The binder, an antibody Fv, covers a surface of strands and loops on a surface-adhesin protein E-like domain-containing protein from Phenylobacterium. This surface mixes small polar and hydrophobic side chains with exposed backbone. All structures and outcomes here are computed, and none has been tested by experiment.

Target: MRRLIVLGLSGLSLAAGAAQAQAWTPLTATGPETIFYDPATVTRANGVVTAVMRAEFNPPQASGSVMVSAMVEKMSINCAANVYSDLGNIAYDATGAVLWNNPASGPAKPITAGSGAIAIQAKVCP

Starting design: VH: QVQLQQSGAELVKPGASVKLSCKASGYTFTYYFMYWVKQRPGQGLEWIGEIEPGDGNTNFNEKFKSKATLTVDKSSSTAYMQLSSLTSEDSAVYYCTRGGSLRYWGQGTLVTVSA VL: DIQMTQSPASLSVSVGETVTITCRASENINGNLAWYQQKQGKSPQLLVYAANNLGDGVPSRFSGSGSGTQYSLKINSLQSEDFGSYYCQHRYSDINTFGGGTKLEIK

In silico complex, binder last:
């Protein structure tokens, strides 16, 4: 299994290969999924928090027609409104090859129990 | 090295069924979907469907839902596709390919349906 | 349902020419597009993934580009081994589809 912790700091490392690991801080582990965030990426302004999350899956988990071993997502959380926005996400297979690299997408969504956003919200919102 | 080794050519009669195999090696079998692709002579590639080896979940192109059945045997790292109620329209080369970037393809299995 | 429209269907060209093949998706696919080469009698081979990343061992005369709904494969300075068929493919959602293909023939 290739390592995905080599993604860059300040947002999505995009298609970058191996590099010095960012300081990923674990938040939760549920079944095959372990959620991390990078505290150095957290910014706060006007009740909105921006942070970079990493989800690791062991074993890999299906998403659409591919098996995902890791995903890195930059998100914006409006703590008072209980919503988040996806500012871009990259997914990787078990060898570290890029499966997709999505730009920021869609309007803000409610934070729900099944999303990675709830773990980030719990850590970074007042 | 990743390899996908497919079963040999089949000559079958209309109305019969055939079961094709694809043996995977060189990677963890349950870490990738297996895709199946059809190509009629002189025609393009058609995606038939896919199977998640860990739990057997499948998705199909609607065109093939009643034609193809996908299964796996995890202990032998082998994927199978059964084609039923064969007609001349089913005469084609059938490929397996590992899901994701589709870097690895089997060599193809020729199925010929002839009266 | 995402439909992929690939053009041209065939192209007659000479060695040394530059070729561009296009693929249009019926909706935004966010760069989740691959290109494959298939020589007669052989399995398809990956050329480009995620719109613009060359597969391992693919010559630099091949390049992919595009975003949103419009994507292109370019072959600079065509070589004799480049003749064959080319396919685009969308891979992201519950349904994977190939474009109709482009047959590249010697003029």
């Amino acid at each position: 299994m290739r390592r995905l912790i080599v993604l860059g700091l300040s947002g999505l490392s995009l298609a970058a290969g191996a590099a010095q690991a960012q300081a990923w801080t674990p938040l939760t582990a549920t079944g095959p999924e372990t959620i991390f965030y990078d505290p150095a990426t957290v910014t706060r302004a006007n009740g909105v928090v921006t942070a970079v999350m990493r989800a690791e899956f062991n074993p890999p988990q299906a998403s659409g027609s591919v098996m995902v071993s890791a995903m890195v997502e930059k998100m914006s959380i409006n703590c008072a409104a209980n919503v988040y926005s996806d500012l871009g996400n990259i997914a990787y297979d078990a060898t570290g090859a890029v499966l997709w690299n999505n730009p920021a997408s869609g309007p803000a969504k409610p934070i729900t129990a099944g999303s990675g956003a709830i773990a980030i919200q719990a850590k970074v919102c007042p | 090295q990743v390899q996908l080794q497919q079963s040999g050519a089949e000559l079958v009669k209309p109305g019969a069924s055939v079961k094709l195999s694809c043996k995977a090696s060189g990677y963890t079998f349950t870490y990738y979907f297996m895709y199946w692709v059809k190509q009629r002579p002189g025609q393009g590639l058609e995606w038939i469907g896919e199977i998640e080896p860990g739990d057997g979940n499948t998705n199909f192109n609607e065109k093939f839902k009643s034609k193809a059945t996908l299964t796996v045997d995890k202990s032998s790292s082998t994927a199978y596709m059964q084609l039923s109620s064969l007609t001349s329209e089913d005469s084609a080369v059938y490929y397996c390919t590992r899901g994701g970037s589709l870097r690895y393809w089997g060599q193809g299995t020729l199925v010929t349906v002839s009266a | 349902d995402i439909q992929m429209t690939q053009s041209p269907a065939s192209l007659s060209v000479s060695v040394g020419e530059t070729v561009t093949i296009t693929c249009r998706a019926s909706e935004n696919i966010n760069g989740n597009l691959a290109w494959y080469q298939q020589k007669q009698g052989k399995s398809p081979q990956l050329l480009v993934y995620a719109a613009n990343n060359l597969g391992d061992g693919v010559p630099s005369r091949f390049s992919g580009s595009g975003s949103g709904t419009q994507y292109s494969l370019k072959i600079n300075s065509l070589q004799s081994e480049d003749f064959g068929s080319y396919y685009c493919q969308h891979r992201y959602s519950d349904i994977n589809t190939f474009g109709g293909g482009t047959k590249l023939e010697i003029k």

Numbering runs sequentially along each chain and follows no antibody scheme. At the start, heavy Y31, Y32 and F33 lie against target P60, A62, S65–M67, D93 and A94. Heavy Y35 and E50 and light S93 and N96 hydrogen-bond to target S65.

## Trial 1

Checked in silico, light R91→Y looks like an upgrade in predicted binding. The CDR-L3 arginine only grazes target V66 and L99, whereas tyrosine hydrogen-bonds to the L99 backbone. A neutral ring with a hydroxyl probably suits this hydrophobic spot better than a flexible, charged chain. The variant becomes the working design.

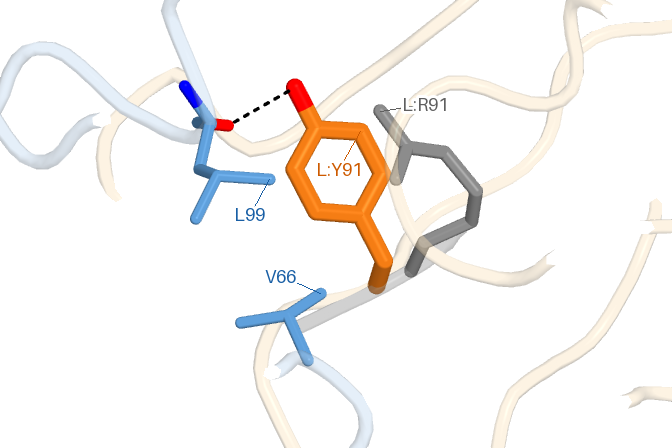
Light R91→Y beside target V66 and L99, with the old side chain gray, the new one orange and target residues blue. These views use one predicted model apiece and draw its polar contacts as dashes; the text counts only contacts that most of the models share.

## Trial 2

The predicted outcome of heavy F33→Q + light Y49→W is a large loss of binding. Heavy F33 in CDR-H1 rests on target A62, S65, V66 and M67, and light Y49 in the framework rests on target V98. The variant has no reliable pose. Glutamine may be too polar for its patch, or tryptophan too bulky.

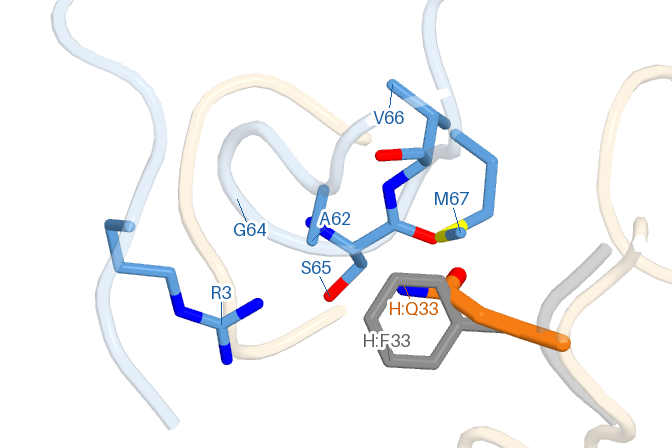
Heavy F33→Q overlaid on the earlier pose, near target A62, S65, V66 and M67.

## Trial 3

Heavy F33→S + light N32→F may render the binder much less potent at binding than the working design, by prediction. Light N32 in CDR-L1 only brushes target L99, W100 and N102. Again no dependable pose emerges. Both F33 replacements remove a broad hydrophobic face, a plausible shared cause, although neither is tested alone.

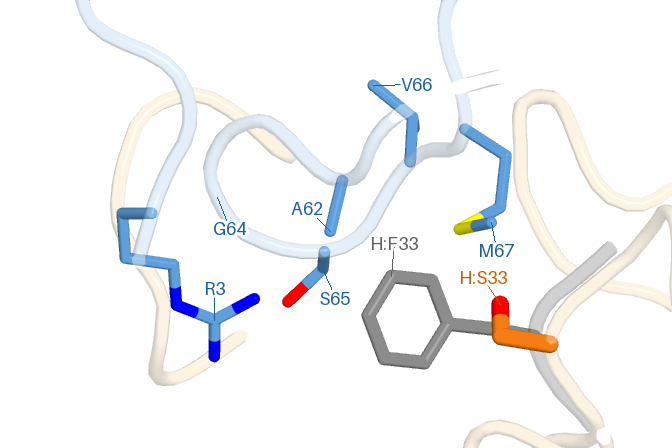
Heavy F33→S overlaid on the earlier pose, near target A62, S65, V66 and M67.

## Trial 4

Checked in silico, light N96→Y looks like a downgrade in predicted binding. This CDR-L3 asparagine touches target S65 only faintly in the working design. Tyrosine presses against S65, but the backbone hydrogen bond from light S93 to S65 disappears. The ring may crowd a site suited to small polar groups.

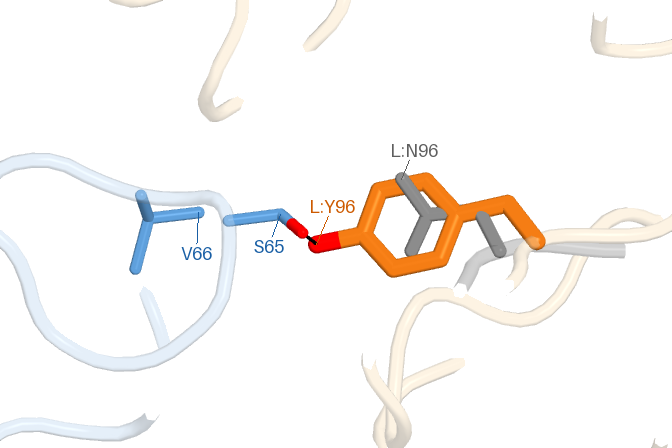
Light N96→Y beside target S65 and V66.

## Trial 5

The computed outcome of heavy N57→K + light N52→S is a large loss of binding. Heavy N57 in CDR-H2 lies against target M1, while lysine finds no lasting partner. Light position 52 in CDR-L2 has no stable contact either way. A backbone hydrogen bond between light D94 and target S65 also goes. Repulsion between lysine and target R2 is possible, but unproven.

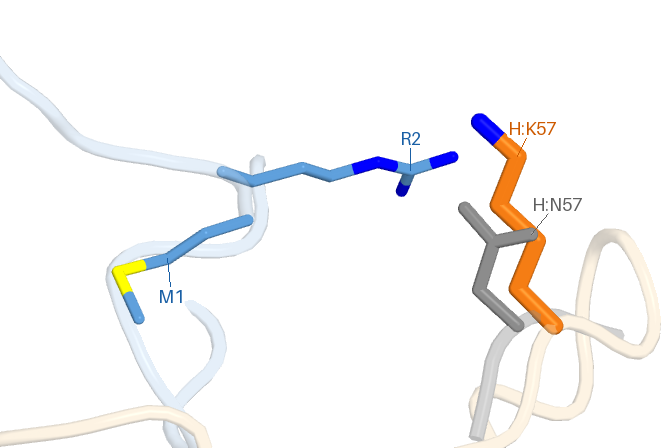
Heavy N57→K near target M1 and R2.

## Trial 6

Heavy Y31→F + heavy E52→I is expected to leave the binder much less potent at binding. Y31 in CDR-H1 covers target P60 and A94, and E52 in CDR-H2 leans on target M67. The variant cannot be placed with confidence. Greater hydrophobicity does not help here, though the missing hydroxyl and missing carboxylate cannot be judged separately.

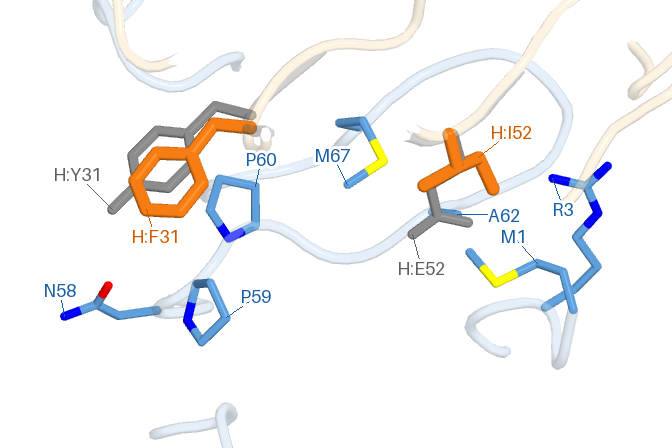
Heavy Y31→F + heavy E52→I overlaid on the earlier pose, near target P60, A62 and M67.

## Trial 7

Checked in silico, heavy Y32→Q + light N30→L looks like a major downgrade in predicted binding. Heavy Y32 in CDR-H1 both rests on and hydrogen-bonds to target D93; glutamine merely skims M67 and D93–T95. Light position 30 in CDR-L1 trades faint contacts with target N101–P103 for faint ones with L9, W100 and N102. Losing the D93 interaction is the likelier cause.

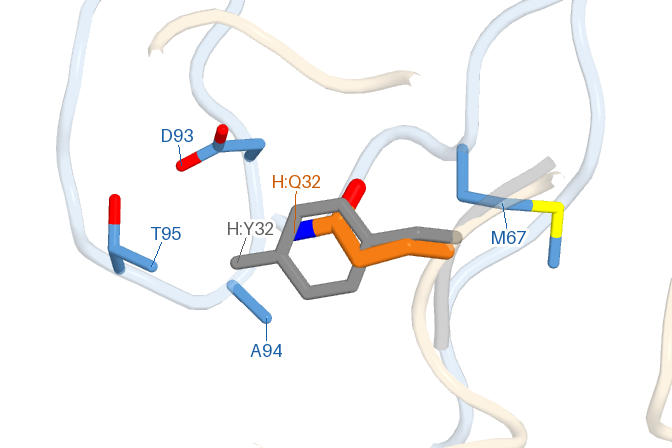
Heavy Y32→Q beside target M67, D93, A94 and T95.

## Trial 8

The modelled outcome of heavy Y32→L + heavy Y35→D is a large loss of binding. Y35 in CDR-H1 lies against target S65 and hydrogen-bonds to its backbone. The variant yields no trustworthy pose. Leucine cannot reproduce the Y32 bond to target D93, and aspartate may bury a charge, so either could contribute.

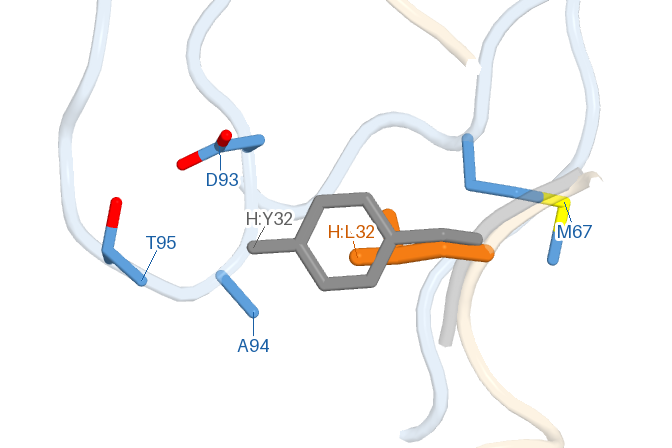
Heavy Y32→L overlaid on the earlier pose, near target M67, D93, A94 and T95.

## Trial 9

Heavy Y35→S is predicted to leave the binder about as potent at binding as the working design. Serine gives up the contacts with target S65, and light D94 loses its backbone bond there. However, heavy G100 gains a backbone-to-backbone hydrogen bond with S65, and light Y91 settles against target V66. These changes appear to offset one another. The working design keeps Y35.

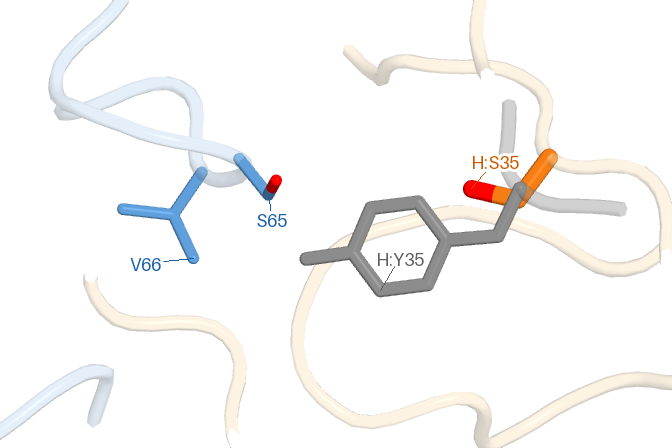
Heavy Y35→S near target S65 and V66.

## Trial 10

Checked in silico, heavy E52→H looks like a major downgrade in predicted binding. Histidine lies against target M67 as glutamate does, but the pose shifts. Like isoleucine earlier, it changes the shape and removes the negative charge. Either feature may help position the binder, and the M67 contact alone does not explain the result.

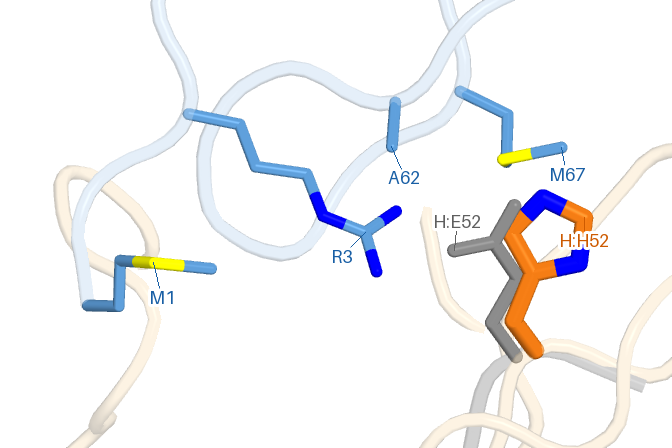
Heavy E52→H near target R3, A62 and M67.

## Trial 11

The predicted outcome of heavy Y31→N + light D94→S is a loss of binding. Asparagine still meets target P60 and A94, and serine in CDR-L3 keeps the backbone hydrogen bond to target S65. The contacts thus offer no clear explanation, although asparagine presents less nonpolar surface than tyrosine.

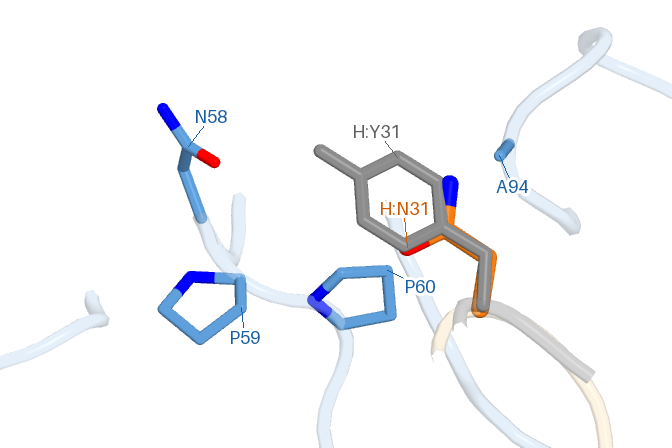
Heavy Y31→N beside target P60 and A94.

## Trial 12

Light N30→H may render the binder less potent at binding, by prediction. Asparagine only grazes target N101–P103, whereas histidine sits against N102, and light Y91 gains contact with target V66. The added contacts leave the loss unexplained.

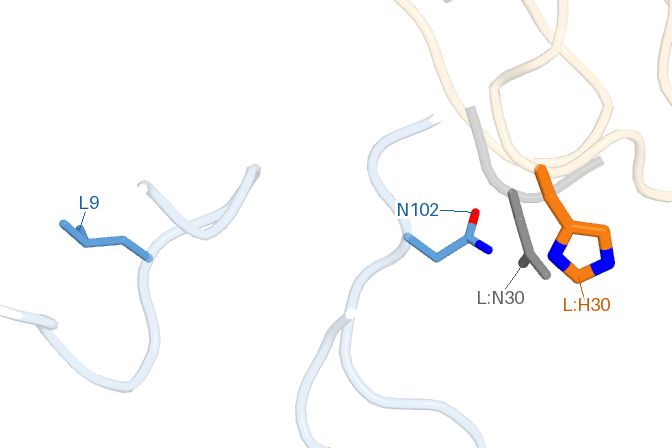
Light N30→H near target L9 and N102.

## Trial 13

Checked in silico, heavy Y32→R + light N32→L looks like a major downgrade in predicted binding. Arginine could in principle pair with target D93, and leucine with target L99 and W100, but no reliable pose forms. All the heavy Y32 replacements lack its ring and hydroxyl, which suggests that shape matters, though each comes with a second mutation.

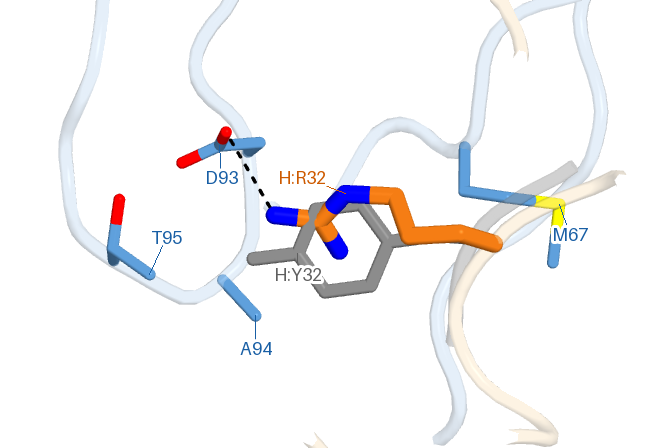
Heavy Y32→R near target M67, D93, A94 and T95.

## Trial 14

The computed outcome of heavy E50→Y + light N32→L is a large loss of binding. Heavy E50 in CDR-H2 touches and hydrogen-bonds to target S65, and the variant has no convincing pose. Tyrosine may crowd S65. Light N32→L also features in the preceding trial, however, and could contribute to both losses.

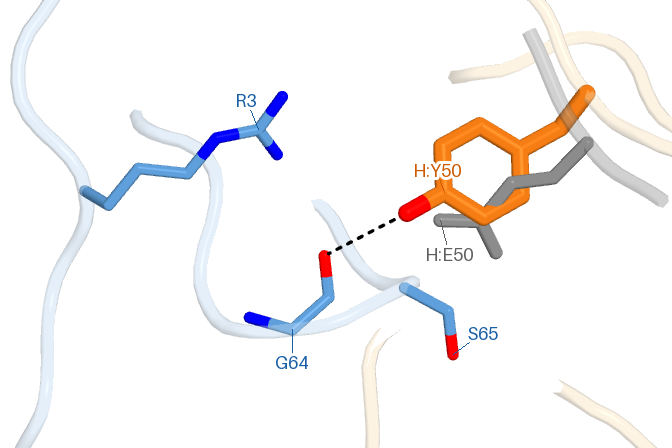
Heavy E50→Y near target R3, G64 and S65.

## Trial 15

Heavy Y31→M + heavy D55→F is expected to make the binder much less potent at binding. D55 in CDR-H2 has only a glancing contact with target M1. The variant cannot be placed reliably. Flexible methionine may cover target P60 and A94 less well than tyrosine, or phenylalanine may disturb CDR-H2.

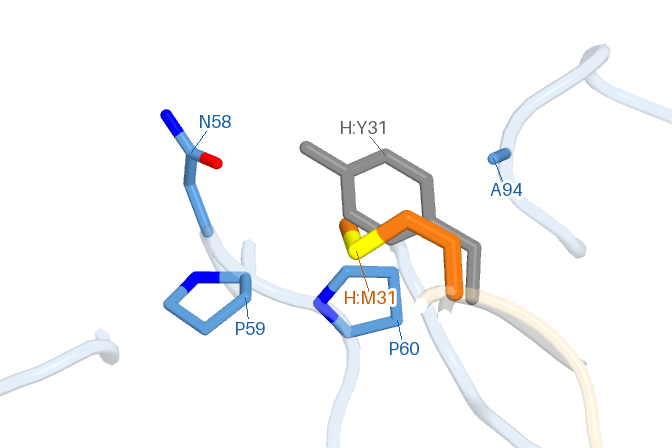
Heavy Y31→M overlaid on the earlier pose, near target P60 and A94.

## Trial 16

Checked in silico, heavy D55→K + light Y92→F looks like an upgrade in predicted binding. Heavy position 55 exchanges a faint contact with target M1 for one with Q61. In CDR-L3, light Y92 has no stable contact, and phenylalanine just reaches target R3. Such marginal contacts do not explain the gain or credit either mutation. Both join light Y91 in the working design.

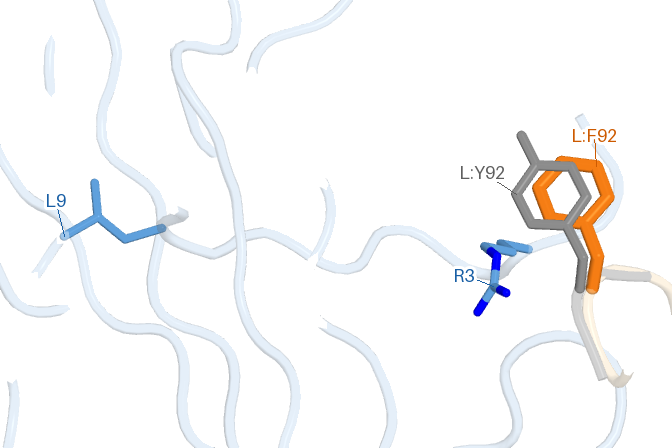
Light Y92→F near target R3 and L9.

## Trial 17

The predicted outcome of light D94→Y is no real change in binding. In the working design, aspartate now lies against target R2 and forms a salt bridge with it. Tyrosine rests on target G64 instead, perhaps compensating for the lost charge pair. The working design keeps D94.

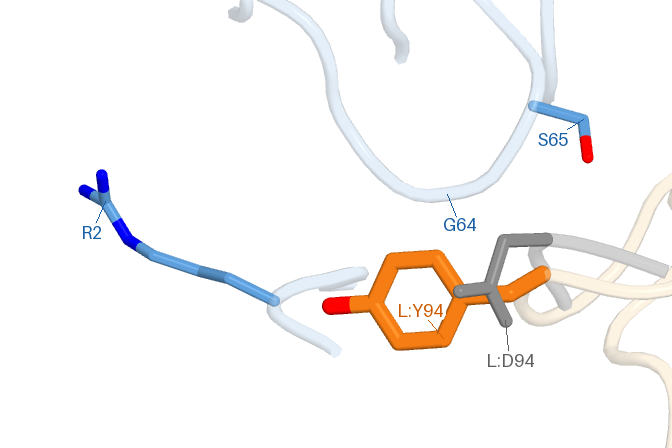
Light D94→Y near target R2, G64 and S65.

## Final design and target preferences

The best design carries light R91→Y + heavy D55→K + light Y92→F. Its predicted binding is far better than that of the starting design, with moderate confidence in the modelled interface.

Final design: VH: QVQLQQSGAELVKPGASVKLSCKASGYTFTYYFMYWVKQRPGQGLEWIGEIEPGKGNTNFNEKFKSKATLTVDKSSSTAYMQLSSLTSEDSAVYYCTRGGSLRYWGQGTLVTVSA VL: DIQMTQSPASLSVSVGETVTITCRASENINGNLAWYQQKQGKSPQLLVYAANNLGDGVPSRFSGSGSGTQYSLKINSLQSEDFGSYYCQHYFSDINTFGGGTKLEIK

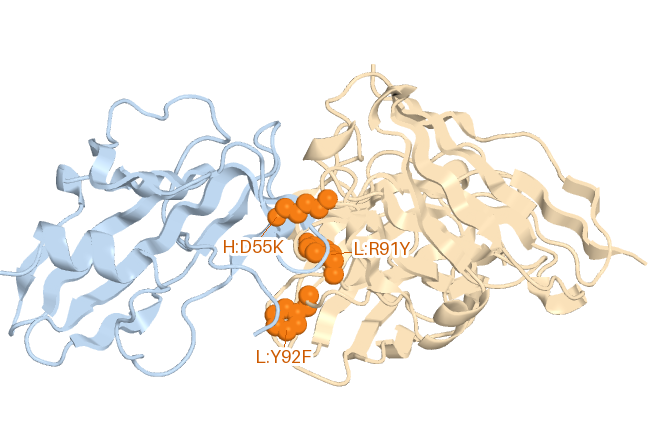
The final complex, with the target pale blue, the binder pale orange and side chains that differ from the start as orange spheres.

The predictions favor aromatic residues across CDR-H1: heavy Y31 over target P60 and A94, heavy Y32 bonded to D93, and heavy F33 over A62 and S65–M67. This evidence comes entirely from paired mutations. Single mutations support glutamate at heavy 52 beside target M67, and tyrosine at light 91, where it reaches the target L99 backbone. Nearby, light Y49 and A50 cover target V98 and W100.

Around target S65, the predictions favor hydrogen-bonding partners: heavy E50, light N96 and the light S93 backbone. Heavy 35 tolerates serine, and light 94 tolerates tyrosine. Heavy K55 and light F92 are favored as a pair.

They argue against a bulky ring at light 96 and histidine at heavy 52 or light 30. Less certainly, they also argue against replacing the aromatics at heavy 31–33 or making light 32 hydrophobic.